# Side-chain swaps in a minibinder for lactoylglutathione lyase

The target is an Actinomycetes lactoylglutathione lyase, possibly one domain of it: MKLAHAPMTQLAWVVEDIEMAEKELATGLAGVRWTRLESVHFGPEGSTYRGAPADFVAHISLGYVGELQLELIQPVRGESIYSEFLFEHGPGLHHACWEVDDIATALGDLTPVQAGSMAGGDLEFAYVDLGLPGIPLAEFVRVGPGMRAFFNSLKETS

The starting binder has 76 residues: MSKKEKIKEEIEKLSKEIRKLLPELKDKINELIEVMDDGDDDEDDDEEEQIAKEIETIVTEINNNMKKVIKLEKQS

Predicted starting complex, target first:
């Protein structure tokens, strides 16, 4: 598995209460502004979870420290890698994310534990276990032009 | 300094530490990936193990500081 030239762009946490996490981290991280995506649905048409069609909902918040995106994820309903993590470990650092040009190429022979797309394919993602110490999962993401513009707009407010 | 002011000051200290540790974690993850990409079993195994221990330490410190911040907020 080779990630030497892909930028690592995000660190993400799974949390129990996203509103509380936003308040506590906004206070402590001085200048981080969270943008909330409420009740994001990852449905069976576009997403998979452990080899089966996915059907889960999560609240997602995005913020920035410099160029590094921070993500908070609260599982709301349905089975997902986020609900598994929360059940098994409680809240904590869940994954690191790399932007790649092509998900299939980045995966190679790896089978993702969760994968899918959003915004009509303008965002694609796949999660794999890379054996990183202290970081349960790695995420590969392909960011299309619409999602790029959205992320850039979030950086302007950080 | 009141107890409430001390709690707020501690939250700010812990959160600044988290903010400092984030780029360090990113750098160490990238360092590990570069060593793994070089792909030889000799010196790389020892180097990979040392970098992995450093990553685990940073992740633990970030997680512990976040838990402390959350707990202190509930006290205030």
């Amino acid at each position: 598995m080779k990630l030497a030239h892909a930028p690592m762009t995000q660190l993400a946490w799974v949390v129990e209460d996203i509103e509380m996490a936003e308040k506590e981290l906004a206070t402590g991280l001085a200048g981080v502004r969270w943008t909330r995506l409420e009740s994001v649905h990852f449905g069976p048409e576009g997403s998979t979870y452990r080899g089966a069609p996915a059907d889960f909902v999560a609240h997602i918040s995005l913020g920035y420290v410099g160029e590094l995106q921070l993500e908070l994820i609260q599982p709301v309903r349905g089975e997902s890698i986020y609900s598994e993590f929360l059940f098994e470990h409680g809240p904590g650092l869940h994954h690191a994310c790399w932007e790649v040009d092509d998900i299939a190429t980045a995966l190679g022979d790896l089978t993702p534990v969760q994968a899918g797309s959003m915004a009509g394919g303008d965002l694609e993602f796949a999660y794999v276990d890379l054996g990183l110490p202290g970081i349960p999962l790695a995420e590969f993401v392909r960011v299309g032009p619409g999602m790029r513009a959205f992320f850039n707009s979030l950086k302007e407010t950080s | 300094m009141s107890k409430k002011e001390k709690i707020k000051e501690e939250i700010e200290k812990l959160s600044k530490e988290i903010r400092k540790l984030l780029p360090e974690l990113k750098d160490k993850i990238n360092e590990l990936i570069e060593v793994m990409d070089d792909g030889d079993d000799d010196e790389d195994d020892d180097e990979e193990e040392q970098i992995a221990k450093e990553i685990e330490t940073i992740v633990t410190e970030i997680n512990n500081n976040m838990k402390k911040v959350i707990k202190l907020e509930k006290q205030s």

The site on the target combines hydrophobic strand residues (Leu11, Trp13, Leu68, Leu70, Trp98), a helical stretch from Glu24 to Leu29, and loops at the N-terminus and around Pro133. The binder meets it with two helices, the first supplying the contacts from positions 15 to 37 and the second those from 52 to 73.

Every structure and outcome here is computed, and nothing said about binding has been measured. Each design is compared with the best so far, called the parent sequence, and its swaps carry forward only if it becomes the new parent. Swapped positions always belong to the binder, and the residues they touch to the target.

## Glutamate in place of Leu22, glutamine in place of Leu25, histidine in place of Ile33

Binder Leu22 rests on target Trp13 and Leu70, binder Leu25 on Leu11, and Ile33 on Leu3 and Trp98. The design ranks far worse, and no reliable placement on the target emerges. Polar groups probably give up their water for little return on this greasy surface.

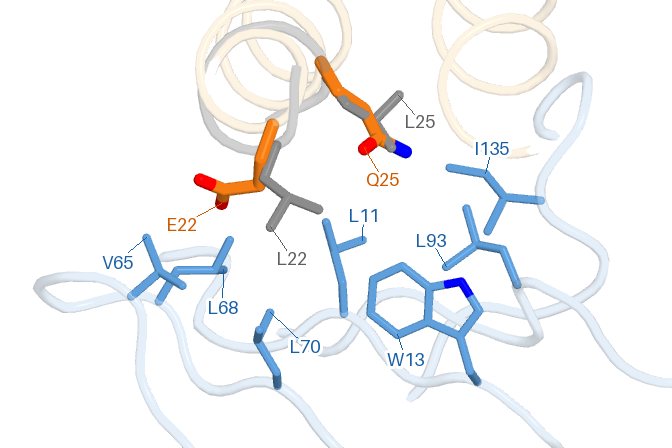
Glutamate and glutamine at binder positions 22 and 25, laid onto the parent's pose near target Leu11 and Trp13, with old side chains gray, new ones orange and target residues blue. These views use one predicted model apiece and draw its polar contacts as dashes; only those that persist from model to model count as bonds in the text.

## Glutamine in place of Glu17, aspartate in place of Asn30, tyrosine in place of Leu32

Glu17 has no lasting contact, Asn30 grazes target Met8 and Trp98, and Leu32 lies against Pro133. The modelled interface improves, making this the parent sequence. Asp30 hydrogen-bonds to the Met8 backbone, which binder Lys26 stops doing, while Tyr32 keeps Pro133 and Gln17 stays free. Aromatic rings pack well on proline, so either contacting swap may help.

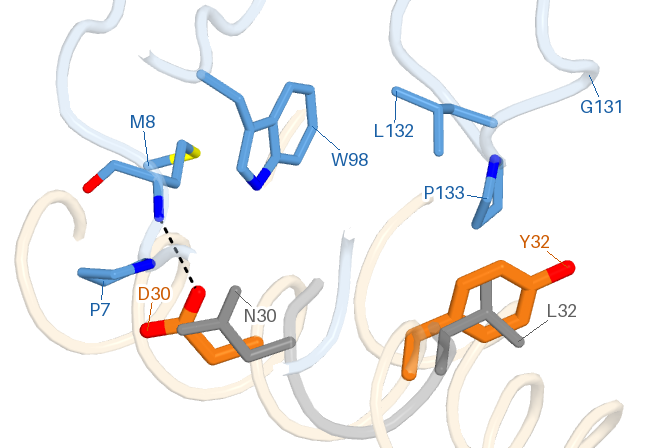
Binder Tyr32 and Asp30 with target Met8, Trp98 and Pro133.

## Proline in place of Asp30, leucine in place of Ile70

Asp30 bonds to the target's Met8 backbone, while Ile70 now lacks a steady partner. The ranking is essentially unchanged. Pro30 loses the bond and Leu70 reaches target Met20 and Ala21, so loss and gain may cancel.

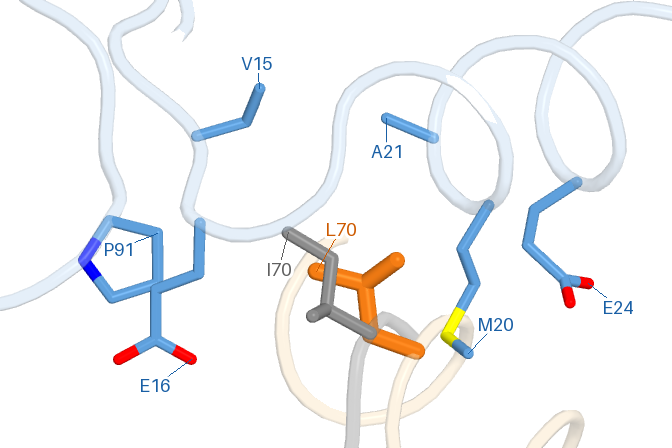
Leucine at binder position 70 near target Met20 and Ala21.

## Glutamine in place of Arg19, tryptophan in place of Lys26, asparagine in place of Glu56

Arg19 covers target Leu29 and Ala30, Lys26 touches Met8, and Glu56 touches Pro133. This design is disfavored by the calculation. Trp26 and Asn56 add backbone hydrogen bonds, but Gln19 loses Ala30 and binder Asp30 loses its bond to Met8. The additions seemingly fail to repay those losses.

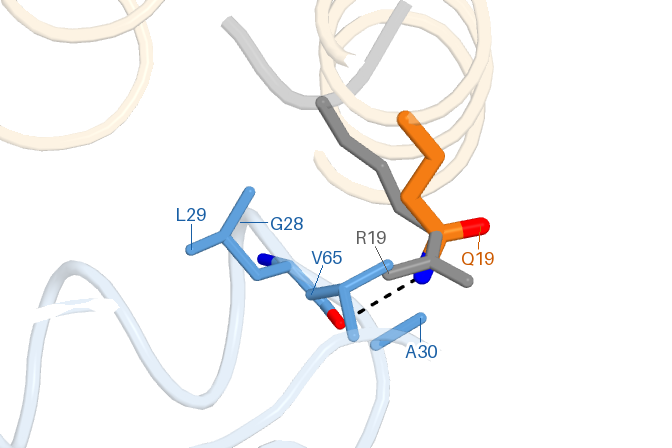
Glutamine at binder position 19 near target Leu29 and Ala30.

## Leucine in place of Pro23, glutamine in place of Asp37, valine in place of Ile70

Pro23 and Ile70 make no consistent contact, and Asp37 bonds to the target's Ala4 backbone. The design ranks higher and becomes the parent. Leu23 meets Val65, Gln37 meets Leu3, Val70 meets Glu24, and binder Glu73 gains a hydrogen bond to Thr27. Besides adding packing, removing a proline may steady the first helix.

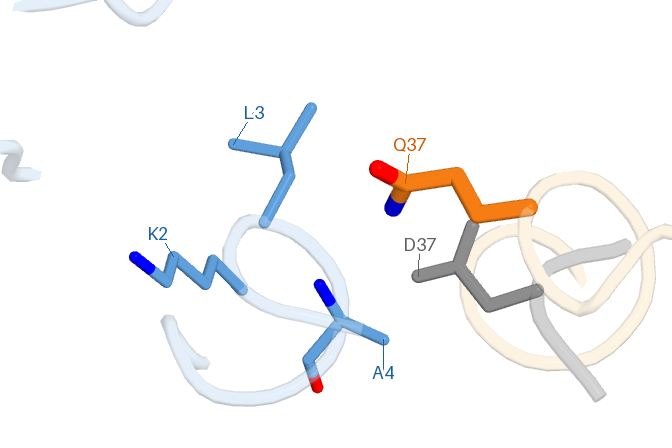
Glutamine at binder position 37 beside target Lys2, Leu3 and Ala4.

## Tryptophan in place of Leu25, leucine in place of Ile55, asparagine in place of Glu56

Binder Leu25 sits on target Leu11, with Ile55 and Glu56 against Pro133. The calculation strongly disfavors the design and finds no dependable pose. Tryptophan may be too large for the space at Leu11, though the other swaps could share responsibility.

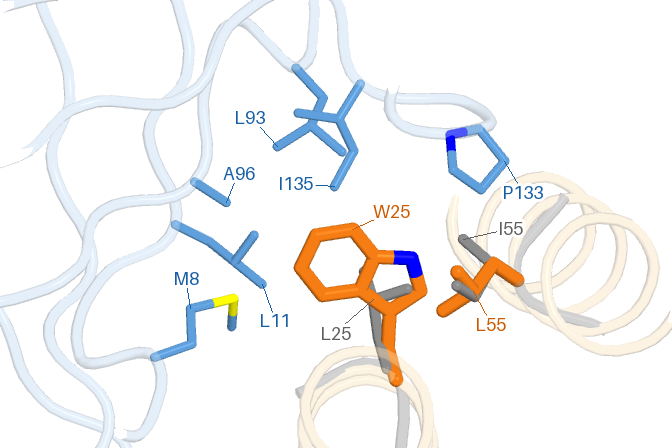
Binder Trp25 and Leu55, laid onto the parent's pose near target Leu11 and Pro133.

## Leucine in place of Ile29, glutamate in place of Asp38

Ile29 nestles among target Met8, Trp98 and Ile135, while Asp38 has no regular partner. The modelled interface improves, and both swaps carry forward. Binder Leu29 keeps the same neighbors, Glu38 stays free, and Asp30 gains a hydrogen bond to target Trp98. Leucine branches farther from the backbone than isoleucine and may fit here more comfortably.

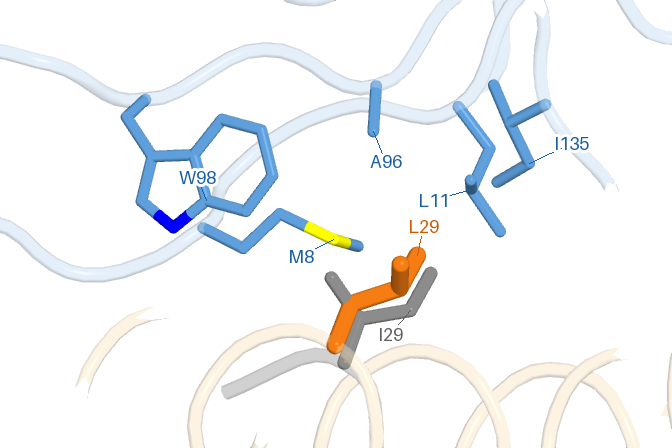
Leucine at binder position 29 among target Met8, Trp98 and Ile135.

## Alanine in place of Ser15, threonine in place of Ile18, leucine in place of Met66

All three old residues touch target Gly28, Ser15 through a hydrogen bond; Ile18 also meets target Leu29, and Met66 target Leu25. The calculation favors this design, which becomes the parent. Ala15 spans target Gly28 to Ala30, Thr18 keeps only Leu29, and Leu66 retains both partners. Binder Arg19 adds a bond to the Gly31 backbone, perhaps because smaller side chains allow a closer approach.

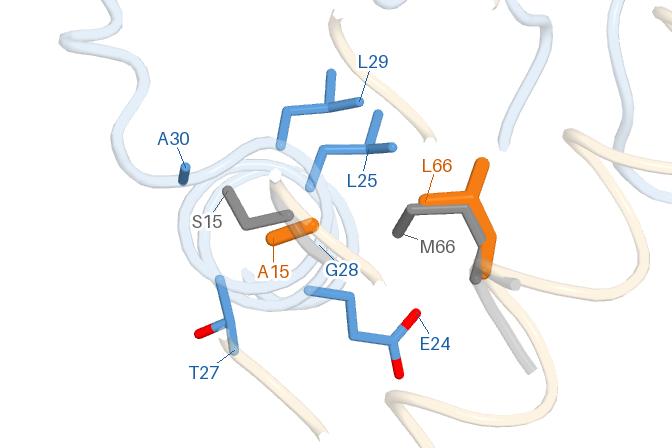
Binder Ala15 and Leu66 near target Leu25, Gly28, Leu29 and Ala30.

## Tryptophan in place of Ile11, tyrosine in place of Leu22, leucine in place of Gln37

Ile11 brushes target Thr27, Leu22 contacts Trp13, Leu29 and Leu70, and Gln37 lies along Met1 to Leu3, bonding to the Leu3 backbone. The modelled interface deteriorates sharply. Trp11 bonds to the Thr27 backbone, but Leu37 loses its bond and binder Arg19 releases Gly31. Tyr22 keeps leucine's partners yet may crowd them.

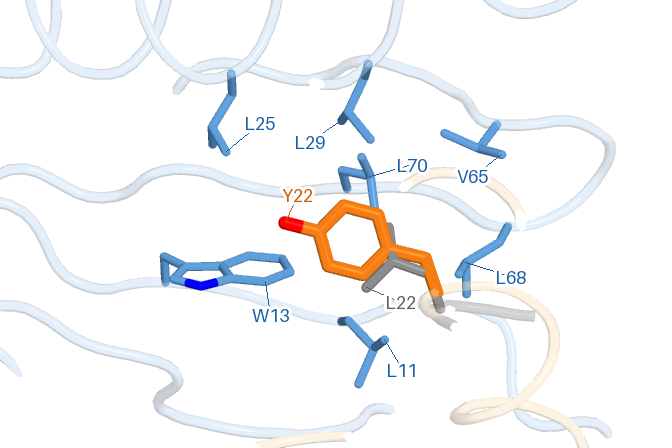
Tyrosine at binder position 22 with target Trp13, Leu29 and Leu70.

## Tyrosine in place of Lys16, valine in place of Ile33, arginine in place of Glu56

Lys16 has no stable contact, Ile33 touches target Leu3 and Trp98, and Glu56 touches Pro133. The design ranks about level with the parent. Tyr16 skims Ala30, Val33 adds Met1, and Arg56 keeps Pro133 despite the reversed charge, suggesting that charge matters little there.

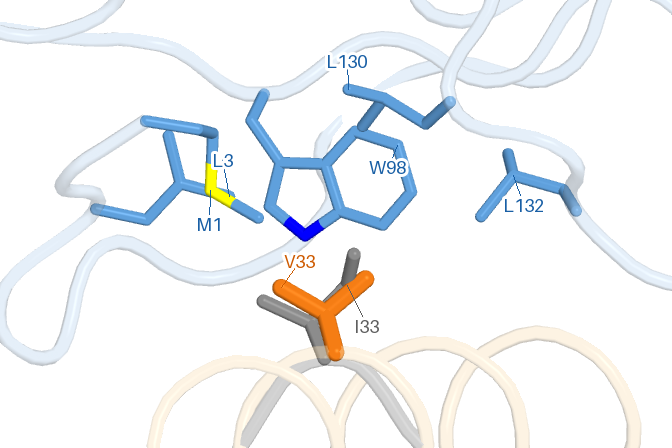
Valine at binder position 33 near target Met1, Leu3 and Trp98.

## Glutamate in place of Lys8, tyrosine in place of Lys16, isoleucine in place of Leu22

Neither lysine engages the target steadily, whereas Leu22 meets Trp13, Leu29 and Leu70. The calculation shows no real preference. Glu8 stays free, Tyr16 grazes Ala30, and Ile22 settles on Leu11 and Trp13, apparently trading one hydrophobic fit for another.

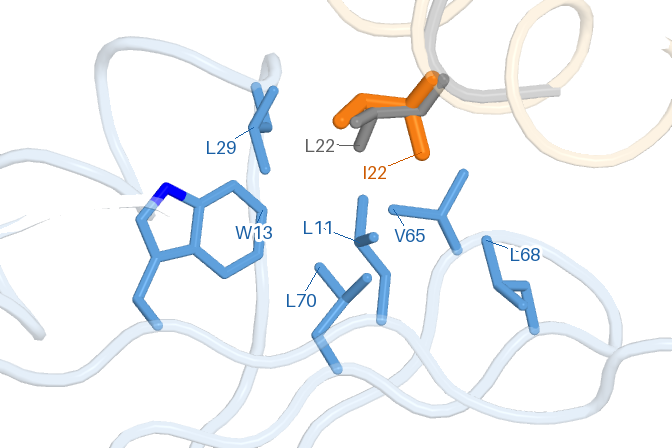
Isoleucine at binder position 22 near target Leu11 and Trp13.

## Valine in place of Leu22, tyrosine in place of Leu29, lysine in place of Ile33

Leu22 occupies the target's Trp13 patch, binder Leu29 touches Met8, Trp98 and Ile135, and Ile33 touches Leu3 and Trp98. The ranking hardly moves. Val22 makes only glancing contact, while Tyr29 bonds to the backbone of Pro133 and Lys33 to that of Ala4 and Ala6, possibly offsetting the looser packing.

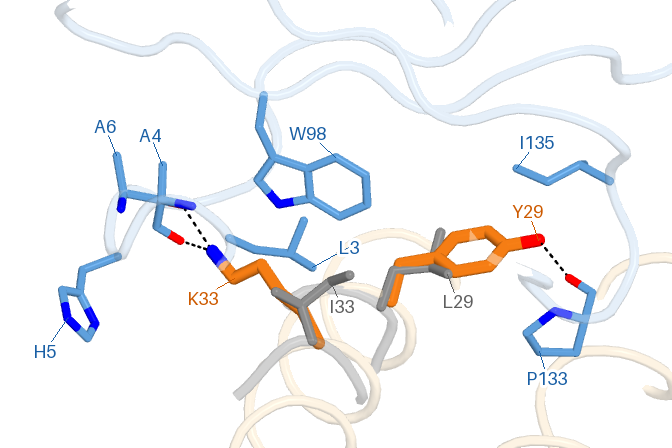
Binder Tyr29 and Lys33 with target Ala4, Ala6, Trp98 and Pro133.

## Tryptophan in place of Arg19, leucine in place of Ile55, isoleucine in place of Glu73

Arg19 bonds to the backbone of target Leu29 and Gly31, Ile55 touches Pro133, and Glu73 bonds to Thr27. The design ranks much lower. Leu55 keeps Pro133, but the Gly31 and Thr27 bonds vanish, and binder Leu23 loses Val65 and Leu68. Packing by Trp19 and Ile73 seems a poor substitute.

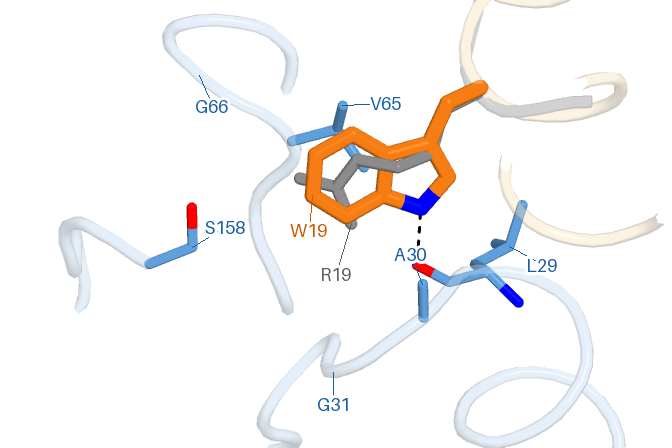
Tryptophan at binder position 19 near target Leu29, Gly31 and Val65.

## Isoleucine in place of Leu29, tryptophan in place of Tyr32, tyrosine in place of Glu73

Binder Leu29 adjoins target Met8, Trp98 and Ile135, Tyr32 covers Leu132 and Pro133, and Glu73 bonds to Thr27. The modelled interface deteriorates. Ile29 keeps its neighbors and Trp32 adds Gly131, but Tyr73 scarcely reaches Thr27 and binder Asp30 loses its bond to Trp98. The lost hydrogen bonds may explain the decline.

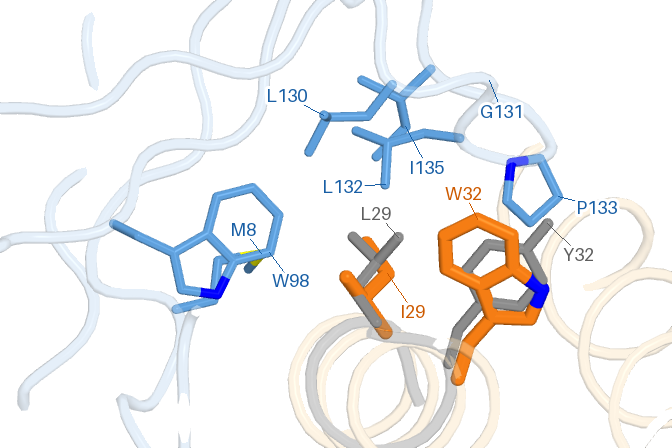
Binder Ile29 and Trp32 with target Trp98, Leu132 and Pro133.

## Aspartate in place of Glu56, isoleucine in place of Val59, leucine in place of Val70

Glu56 contacts target Pro133, Val59 contacts Leu93 and Gly134, and Val70 contacts Glu24. The design ranks much as the parent does. Asp56 mostly withdraws, Ile59 adds Ile135, and Leu70 keeps Glu24, so this helix appears to tolerate these modest changes.

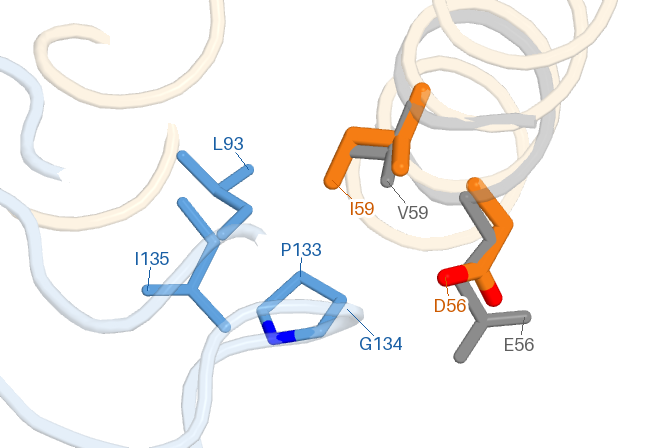
Binder Ile59 and Asp56 near target Leu93, Pro133 and Ile135.

## Isoleucine in place of Leu22, lysine in place of Gln50, arginine in place of Glu56

Leu22 lies on the target's Trp13 patch, Gln50 has no steady partner, and Glu56 lies on Pro133. This design is neither favored nor disfavored. Ile22 again finds Leu11 and Trp13, Lys50 stays free, and Arg56 keeps Pro133, consistent with tolerance for these swaps.

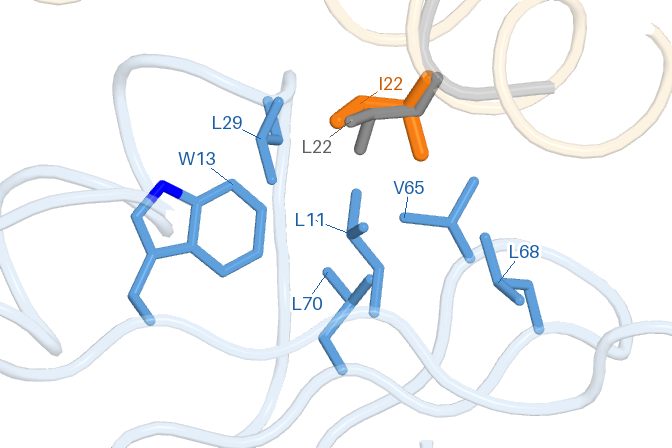
Isoleucine at binder position 22 beside target Leu11 and Trp13.

## Glycine in place of Ala15, isoleucine in place of Leu25, isoleucine in place of Leu29

Ala15 covers target Gly28 to Ala30, binder Leu25 touches Leu11, and binder Leu29 touches Met8, Trp98 and Ile135. The design ranks far lower. Gly15 and Ile25 only brush their partners, and although Ile29 keeps its contacts, binder Asp30 again loses its bond to Trp98. Looser packing is a likely cause, and glycine may also destabilize the helix.

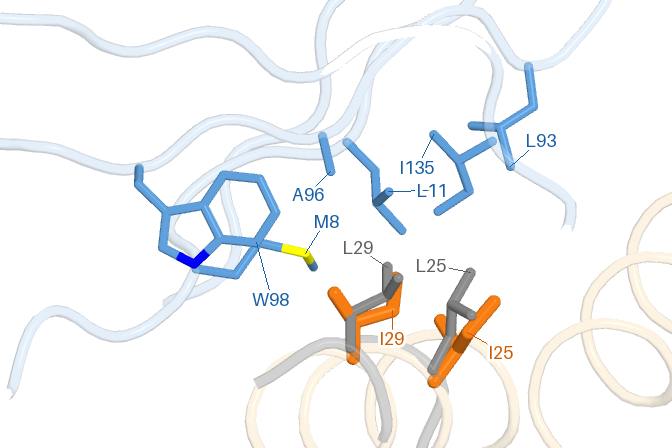
Binder Ile25 and Ile29 near target Leu11, Trp98 and Ile135.

## Phenylalanine in place of Leu22, isoleucine in place of Leu23, isoleucine in place of Tyr32

Leu22 meets the target's Trp13 patch, Leu23 meets Val65 and Leu68, and Tyr32 meets Leu132 and Pro133. The calculation disfavors the result. Phe22 adds Leu11 and Leu68, but Ile23 disengages, Ile32 loses Leu132, and binder Arg19 releases Gly31. The ring may fill its patch at the expense of the surrounding fit.

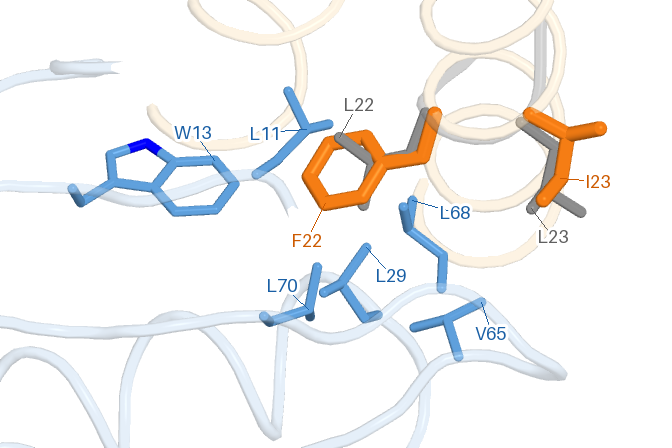
Binder Phe22 and Ile23 with target Trp13, Val65 and Leu68.

## Leucine in place of Ala15, isoleucine in place of Leu22

Ala15 lies against target Gly28 to Ala30, and Leu22 against Trp13, Leu29 and Leu70. The design ranks worse. Leu15 keeps only Gly28, Ile22 trades Leu70 for Leu11, and binder Arg19 loses its bond to Gly31. Since Ile22 appears in two neutral designs, extra bulk at position 15 is the likelier cause.

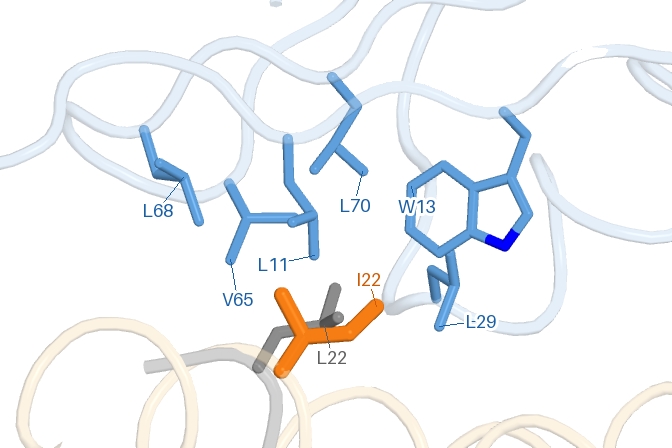
Isoleucine at binder position 22 among target Leu11, Trp13 and Leu29.

## The final sequence and what the predictions favor

The best design is the parent sequence that introduces Ala15, Thr18 and Leu66. It ranks far better than the start and has a confidently predicted interface: MSKKEKIKEEIEKLAKQTRKLLLELKDKLDEYIEVMQEGDDDEDDDEEEQIAKEIETIVTEINNNLKKVVKLEKQS

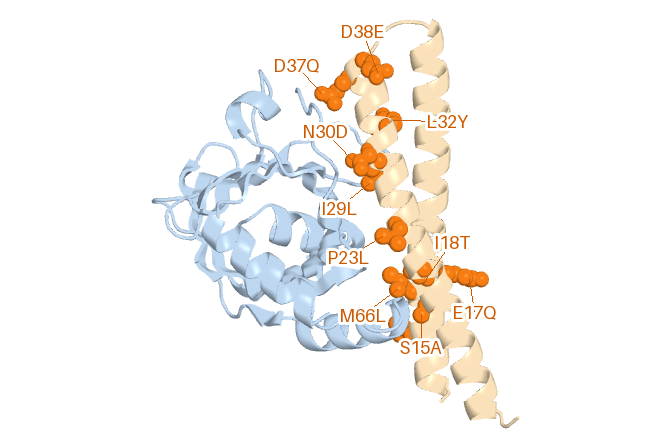
The final complex, with the target pale blue, the binder pale orange and side chains that differ from the start as orange spheres.

Because swaps come in groups, preferences at single positions remain inferences. The predictions favor a hydrophobic center on the binder's first helix: leucine or isoleucine at 22 against target Trp13, leucine at 23 against Val65, leucine at 25 against Leu11, and leucine at 29 beside Trp98. They also favor alanine at 15, close to target Gly28, and tyrosine at 32 and isoleucine at 55 around Pro133.

Around this center, the favored binder carries hydrogen-bonding side chains: Arg19 for the target's Leu29 and Gly31 backbone, Asp30 for Met8 and Trp98, Gln37 for Leu3, and Glu73 for Thr27. Of these, Asp30 is replaced once without a net loss. Binder position 33 accepts valine or lysine, 56 accepts either charge, and 70 accepts valine or leucine.

The calculations argue against charged or aromatic residues at binder position 22, any tested replacement at 25, glycine or leucine at 15, a return to isoleucine at 29, and trading the hydrogen bonds at 19, 37 or 73 for hydrophobic bulk.